# Tuning a nanobody against a HIRAN domain-containing protein

The target is a HIRAN domain-containing protein from Alphaproteobacteria.

Target sequence: MGLLGWLFGSKPQRVQYAIEGSGDYELDVVGESHYQAELNRICGGKTDDGHEMEVEALLVEEPTNPYDSNAVAVVIDGLVVAYLPRDDAAAYRQLLSRQKLSGEHLKVDALIVGGWNRGRRGQGHYGVKLDVDMPLTIREEPR

Starting nanobody, numbered sequentially rather than by an antibody scheme: QVQLQESGGGLVQPGGSLRLSCAASGTDVSRFSMGWYRQAPGKERELVASIFTDGFTYYAESVEGRFTISRDNVKNTLYLQMNSLKPEDTAMYYCRDQFDGSWGQGTQVTVSS

Predicted structure:
Amino acid sequence: MGLLGWLFGSKPQRVQYAIEGSGDYELDVVGESHYQAELNRICGGKTDDGHEMEVEALLVEEPTNPYDSNAVAVVIDGLVVAYLPRDDAAAYRQLLSRQKLSGEHLKVDALIVGGWNRGRRGQGHYGVKLDVDMPLTIREEPR
Amino acid sequence: QVQLQESGGGLVQPGGSLRLSCAASGTDVSRFSMGWYRQAPGKERELVASIFTDGFTYYAESVEGRFTISRDNVKNTLYLQMNSLKPEDTAMYYCRDQFDGSWGQGTQVTVSS
């Protein structure tokens, strides 16, 4: 972005927000059992030893969810792959409301684990962990 | 429970257009994130486009700029407008409620000269 672009036709810079974490990936999500095909596609198929794939996820509020108006979907590459547990979803929704960020898609670092297949010795499902520390902290990202 | 009925598929020449429809019952198309997926013979089902509850849309790189996902809450129907179709878009197309993983029965799109 050059100074000339700034002077002659400034476009609003989109501020991106993220949930801050310590790199420990300690938050387990729920519902992954329903999204195994999606997780398999993201990871490129099961392997003998499975995966530890670091990816970026978005947290997407679902206020019209009939089972939980606080529901928060975990989205990777446009695919819902999990949901926040109820208590964490409620805390997340309160934080966004207090910060006047309701409806924003916040970034969070995620780790996809599992997805191993050793033939007759068995196979494992995919799981997702989020790099989220409690209490939740939002940061603005530079880009 | 949730039922999804895809329609609008067919045979079309390269460069042509089709509009797919997904009529929903047992859910509102605006309650959850919804998606269009496709599966070519011998390949895994892949996401084509998503529309989230807030109206934000996501497109696979291979279709961005050519396909448009939308929904009509009055008709309770999800749409996929497909323009500038290519032979590699040939597939069975499915719609899905991304909350509970419900699939429709699919509609075939064939792009062939």

All structures and binding effects here are computed predictions, not experimental findings.

## Mutant 1: positions 31, 53 and 56

The nanobody receives R to Y at position 31 in CDR1, plus T to S at position 53 and F to L at position 56 in CDR2. The predicted consequence is stronger binding than in the starting design.

R31 lies against target P66 and makes a backbone hydrogen bond to target T64. Y31 loses that bond but rests on both loop residues, and aromatic rings generally pair well with proline. S53 keeps the hydrogen bond to the backbone of target E61 and adds contact with E62, while L56 still meets target H105. Elsewhere, binder F32 gains contact with target Y67, and binder F99 loses a backbone bond to target Y35. No single mutation can be credited, and all three enter the reference, the best design so far.

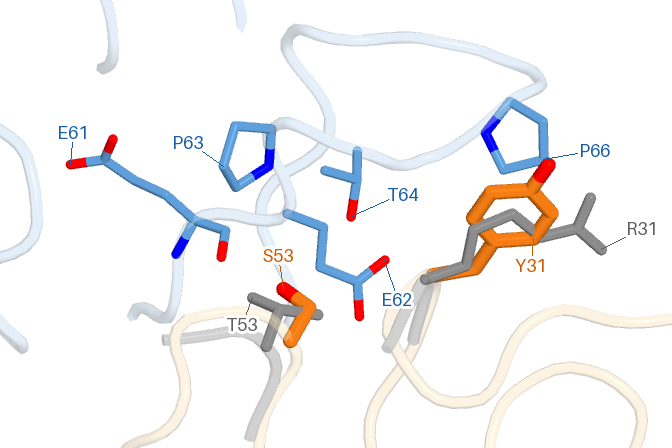
R to Y at position 31 and T to S at position 53 near target E61, E62, T64 and P66, with old side chains gray, new ones orange and target residues blue. Only one of the repeated predictions is pictured each time, with dashes for its possible hydrogen bonds; a bond that most other predictions lack is treated as absent in the text.

## Mutant 2: position 52

The short version for F to L at position 52, in CDR2: much worse predicted binding.

F52 spans target V60, V75 and H105, whereas leucine reaches only V60. Two neighboring contacts also disappear, and new hydrogen bonds from binder Y31, R96 and F99 do not compensate. Since leucine is also hydrophobic, the two strand valines probably call for the breadth of a ring. The reference keeps F52.

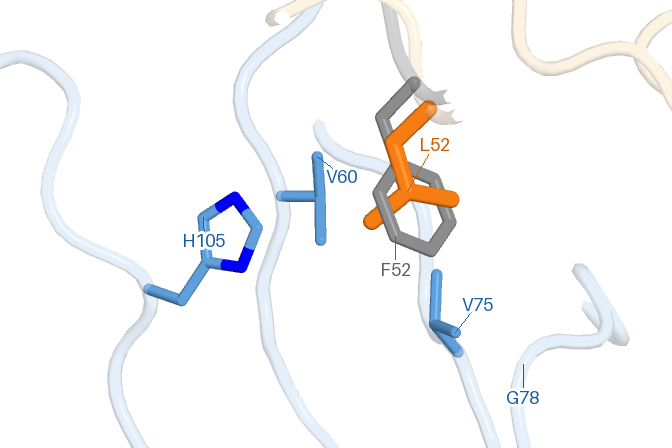
F to L at position 52, with target V60, V75, G78 and H105.

## Mutant 3: position 101

Binding to the target after G to H at position 101, in CDR3, is predicted to improve.

Glycine has no lasting contact here. Histidine hydrogen-bonds to the backbone of target H34 and lies against H34 and Y35, both in a helix. A compact ring with polar nitrogens seems well suited to a site offering aromatic neighbors and an available backbone group. H101 joins the reference.

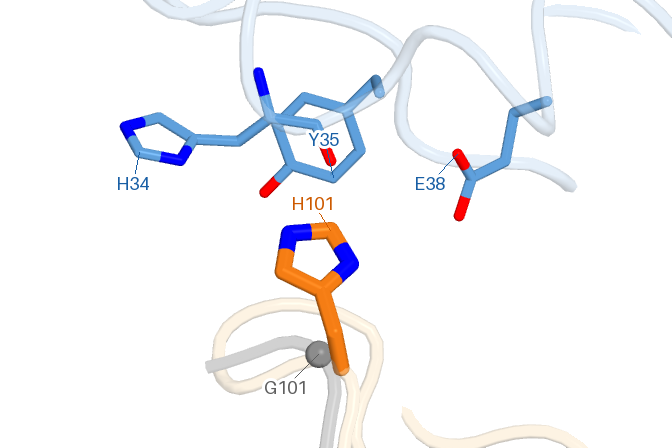
G to H at position 101, with target H34, Y35 and E38.

## Mutant 4: position 99

When F to Y at position 99 is introduced into the reference, modelled binding holds steady.

Either ring at this CDR3 position sits against target Y67 and Y83. The added hydroxyl finds no new partner, which suggests that the shared aromatic ring does the work. The reference retains F99.

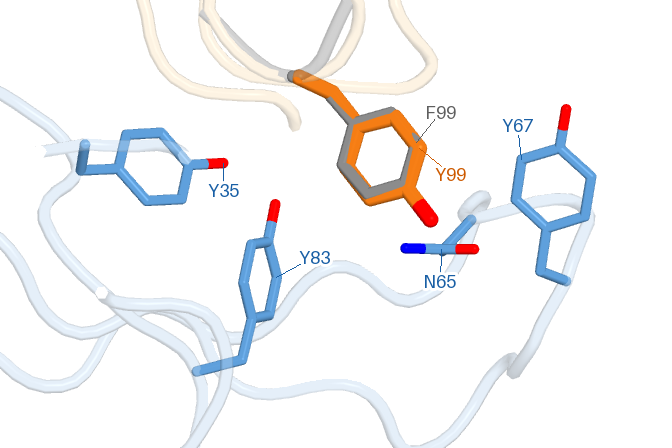
F to Y at position 99, with target Y35, N65, Y67 and Y83.

## Mutant 5: positions 50, 55 and 58

This mutant combines S to I at position 50, G to I at position 55 and Y to D at position 58, all in CDR2. The computed consequence is greatly weakened binding.

In the reference, S50 hydrogen-bonds to the backbone of target G78, while binder Y58 bonds to the backbone of target D77 and covers both loop residues. The mutant binds in a different orientation, with I50 only grazing target L79 and D58 forming a salt bridge to target R41. Position 55 has no stable contact before or after. The new charge pair apparently cannot replace the hold on the loop, and none of the mutations is kept.

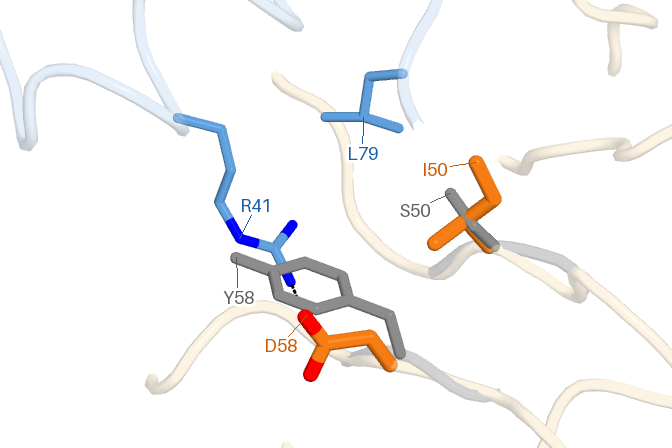
Y to D at position 58 and S to I at position 50 near target R41 and L79, with the old binder superimposed on the new pose.

## Mutant 6: positions 31, 50 and 96

For Y to F at position 31, S to G at position 50 and R to V at position 96, the short version is that binding is expected to be far worse.

F31 preserves the contacts with target T64 and P66 and adds a backbone bond to T64. However, G50 loses the hydrogen bond to target G78, and V96 in CDR3 loses the salt bridge to target E38. Binder H101 picks up a bond to E38 but stops resting against target H34. The lost polar links at 50 and 96 are the likelier causes, though their effects cannot be separated. The reference stands.

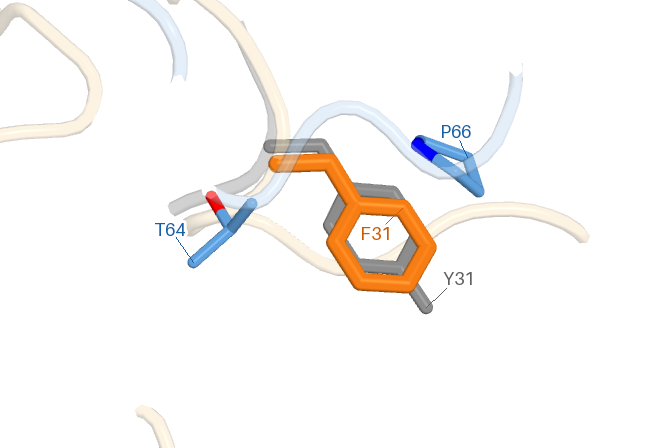
Y to F at position 31, with target T64 and P66.

## Mutant 7: position 33

After S to A at position 33, in CDR1, predicted binding is improved.

Serine and alanine both only brush target E62 and V80, and binder Y58 actually loses its hydrogen bond to the backbone of target D77. The contacts do not explain the gain. A33 is carried forward.

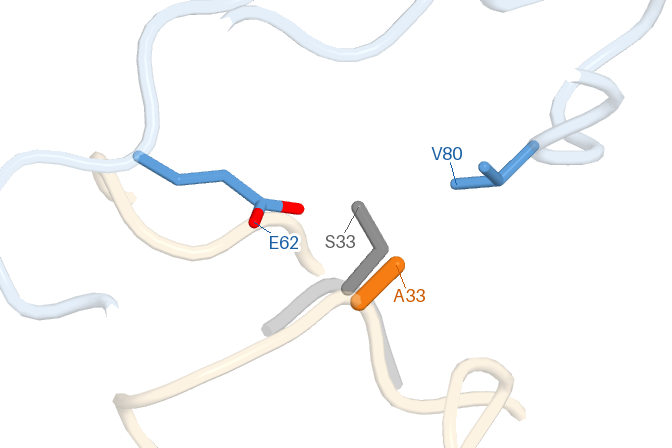
S to A at position 33, with target E62 and V80.

## Mutant 8: position 98

When Q to A at position 98 enters the reference's CDR3, computed binding declines.

Both residues bond to target Y35 through their own backbone. Glutamine also uses its side chain to hydrogen-bond to the backbone of target V80, whereas alanine can offer that strand residue only nonpolar contact. Losing the amide's bond plausibly accounts for the decline, and Q98 stays.

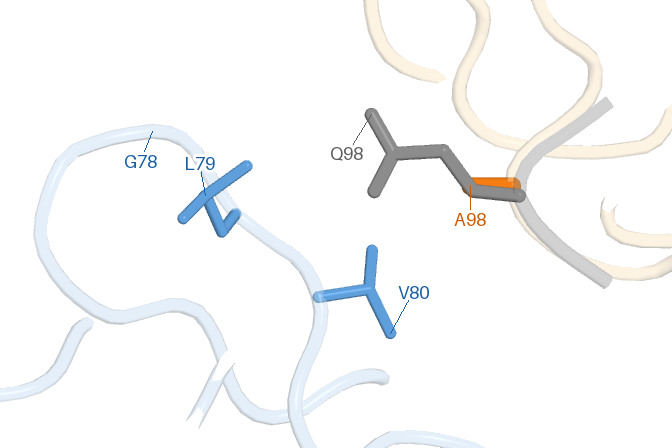
Q to A at position 98, with target G78, L79 and V80.

## Mutant 9: positions 52, 53 and 98

Together, F to I at position 52, S to Y at position 53 and Q to L at position 98 have the predicted consequence of sharply weakened binding.

In the current reference, F52 covers target V60, V75 and G78, S53 touches target E62 and bonds to T64, and Q98 bonds to target Y35 and V80. The mutant cannot be placed reliably, so its contacts are unknown. The result is consistent with the earlier single mutations at 52 and 98, but says little about tyrosine at 53. All three are dropped.

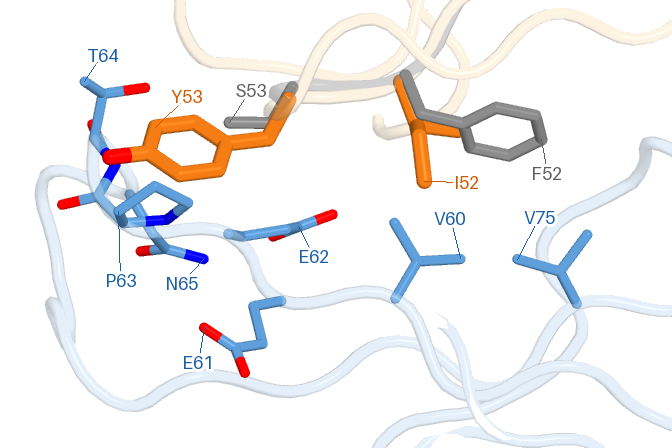
F to I at position 52 and S to Y at position 53 near target V60, E62, T64 and V75, with the mutant overlaid on the reference pose.

## Mutant 10: position 101

In short, H to W at position 101 gives much worse modelled binding.

Histidine bonds to the backbone of target H34 and leans on Y35, while tryptophan maintains no contact with the target. Being aromatic is evidently not enough. The larger indole may be unable to fit where histidine makes its bond. H101 remains.

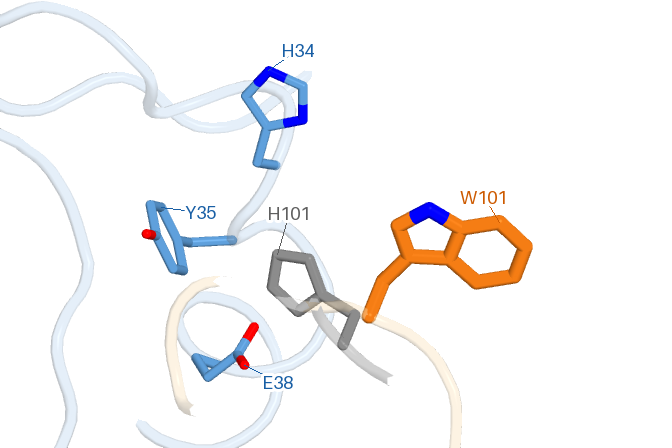
H to W at position 101, with target H34, Y35 and E38.

## Mutant 11: positions 53, 54 and 98

Binding after S to D at position 53, D to G at position 54 and Q to W at position 98 is predicted to be greatly reduced.

No trustworthy arrangement of the complex emerges, so any explanation rests on the old contacts. Aspartate at 53 could put a negative charge beside target E62. Glycine removes the D54 side chain that touches and hydrogen-bonds to target H105, and tryptophan replaces the amide that bonds to target V80. Any of these might contribute, and the reference is unchanged.

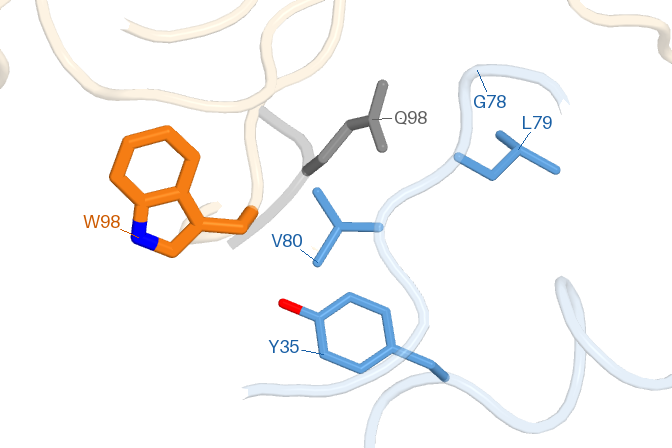
Q to W at position 98 near target Y35, G78, L79 and V80, with the mutant overlaid on the reference pose.

## Mutant 12: position 30

With S to T at position 30 introduced into CDR1, predicted binding stays about level.

Both residues hydrogen-bond to target T64 through their backbone, which probably explains why an extra methyl group matters little. The reference keeps S30.

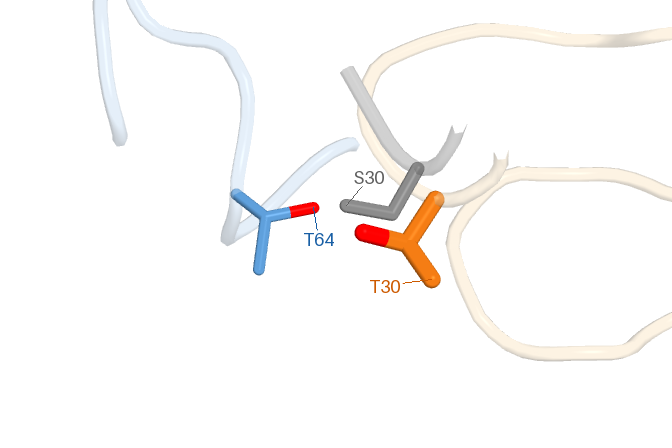
S to T at position 30, with target T64.

## Mutant 13: positions 52, 56 and 58

The mutations are F to V at position 52, L to Y at position 56 and Y to N at position 58. Their expected consequence is much weaker binding.

V52 retains target V60 but loses V75 and G78, and N58 retains target G78 but loses D77. Y56 reaches further than leucine, touching target L58 as well as H105. Removing two rings seems to cost more than this extra contact returns, echoing the result with leucine at 52. None is adopted.

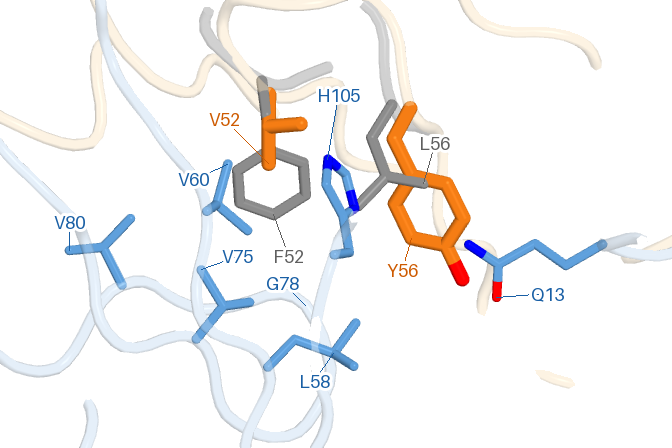
L to Y at position 56 and F to V at position 52, with target L58, V60, V75, G78 and H105.

## Mutant 14: positions 31, 52 and 54

The short version for Y to N at position 31, F to I at position 52 and D to H at position 54: far worse computed binding.

The mutant's placement is too uncertain for contacts to be read. It gives up the Y31 ring on target T64 and P66, the F52 ring on the target's valines, and the D54 carboxylate that bonds to target H105. Position 52 is a reasonable suspect, but the others may share the blame. The reference stays as it is.

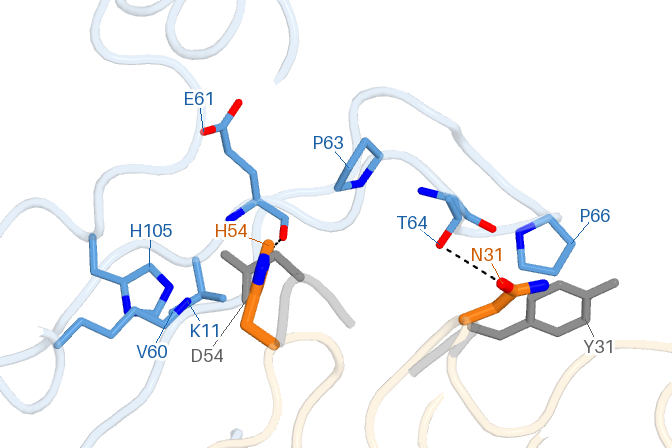
D to H at position 54 and Y to N at position 31, with target E61, T64, P66 and H105.

## Mutant 15: positions 50, 52 and 53

After S to A at position 50, F to K at position 52 and S to L at position 53, modelled binding is severely reduced.

Here too, there is no dependable structure to inspect. The mutations remove the serine hydroxyls that bond to target G78 and T64, and would bring a charged lysine to the nonpolar target V60 and V75. Both kinds of change are plausibly costly, and the mutant is set aside.

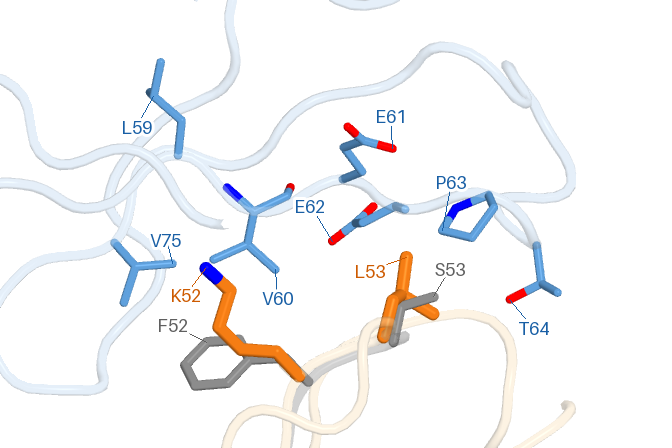
F to K at position 52 and S to L at position 53 near target V60, E62, T64 and V75, with the mutant overlaid on the reference pose.

## Mutant 16: position 32

When F to R at position 32 is introduced into CDR1, binding is predicted to decline.

F32 nestles against target P66 and Y67, whereas arginine only skims target E62 and Y67, forming no salt bridge. CDR3 contacts also shift: binder Q98 loses its bond to target Y35 and engages G78 and L79, and binder F99 gains a backbone bond to target H34. The proline and tyrosine appear to prefer a nonpolar ring to a flexible charged chain. F32 is retained.

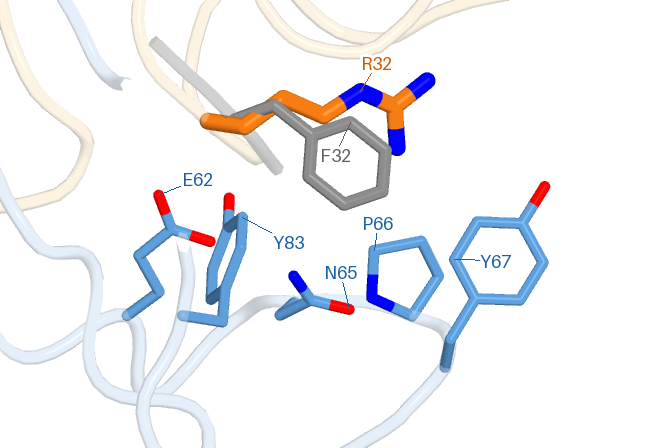
F to R at position 32, with target E62, P66 and Y67.

## Mutant 17: position 32

The predicted consequence of F to M at position 32 is weakened binding.

Methionine keeps the contacts with target P66 and Y67 and adds E62, but binder Q98 again loses its backbone bond to target Y35. Together with the arginine result, this suggests that the rigid ring both fits the target loop and helps keep CDR3 seated. Touching more residues does not guarantee a better fit, and F32 stays.

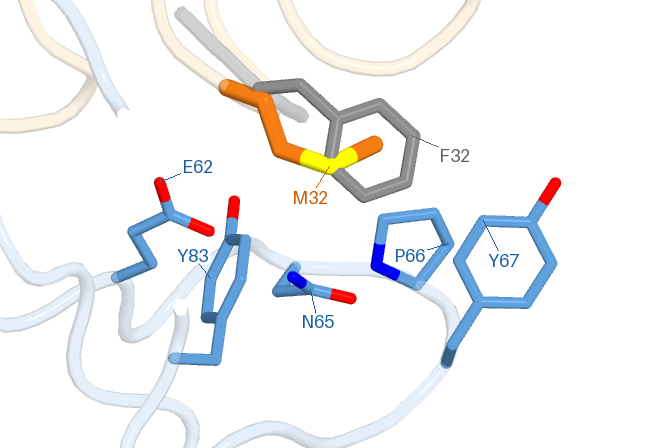
F to M at position 32, with target E62, P66 and Y67.

## The final design and what the target favors

The best design overall is mutant 7: QVQLQESGGGLVQPGGSLRLSCAASGTDVSYFAMGWYRQAPGKERELVASIFSDGLTYYAESVEGRFTISRDNVKNTLYLQMNSLKPEDTAMYYCRDQFDHSWGQGTQVTVSS

It carries R to Y at position 31, S to A at position 33, T to S at position 53, F to L at position 56 and G to H at position 101. Its interface is modelled with confidence, and its predicted binding is far better than the starting nanobody's.

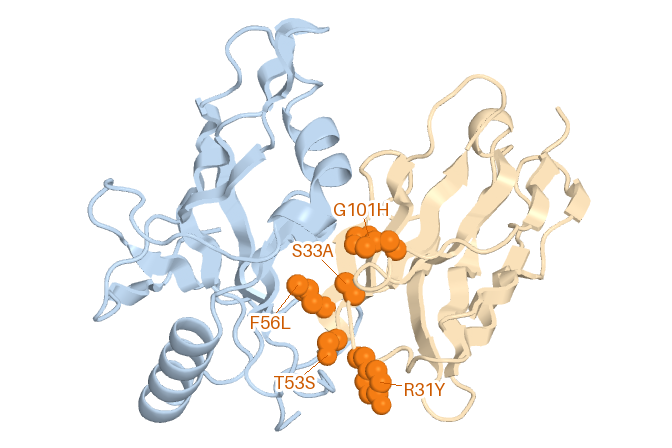
The whole final complex, with the target pale blue, the binder pale orange and side chains that differ from the start as orange spheres.

The predictions favor rings on the target's nonpolar patches. Single mutations support binder F52 on target V60 and V75, binder F32 on target P66 and Y67, and the compact binder H101 beside target H34 and Y35. Position 99 accepts either phenylalanine or tyrosine against target Y67 and Y83, and position 30 either serine or threonine. Alanine is preferred to serine at 33 for unclear reasons, while Y31, S53 and L56 are supported only as a group.

They also favor well-placed polar side chains, most clearly binder Q98 reaching the backbone of target V80. Combined mutants suggest, less directly, keeping S50 for target G78, D54 for target H105, R96 for target E38 and the Y58 ring over target D77 and G78. The changes to avoid, on these predictions, are a smaller or charged residue at 52, a flexible chain at 32, tryptophan at 101 and loss of the amide at 98.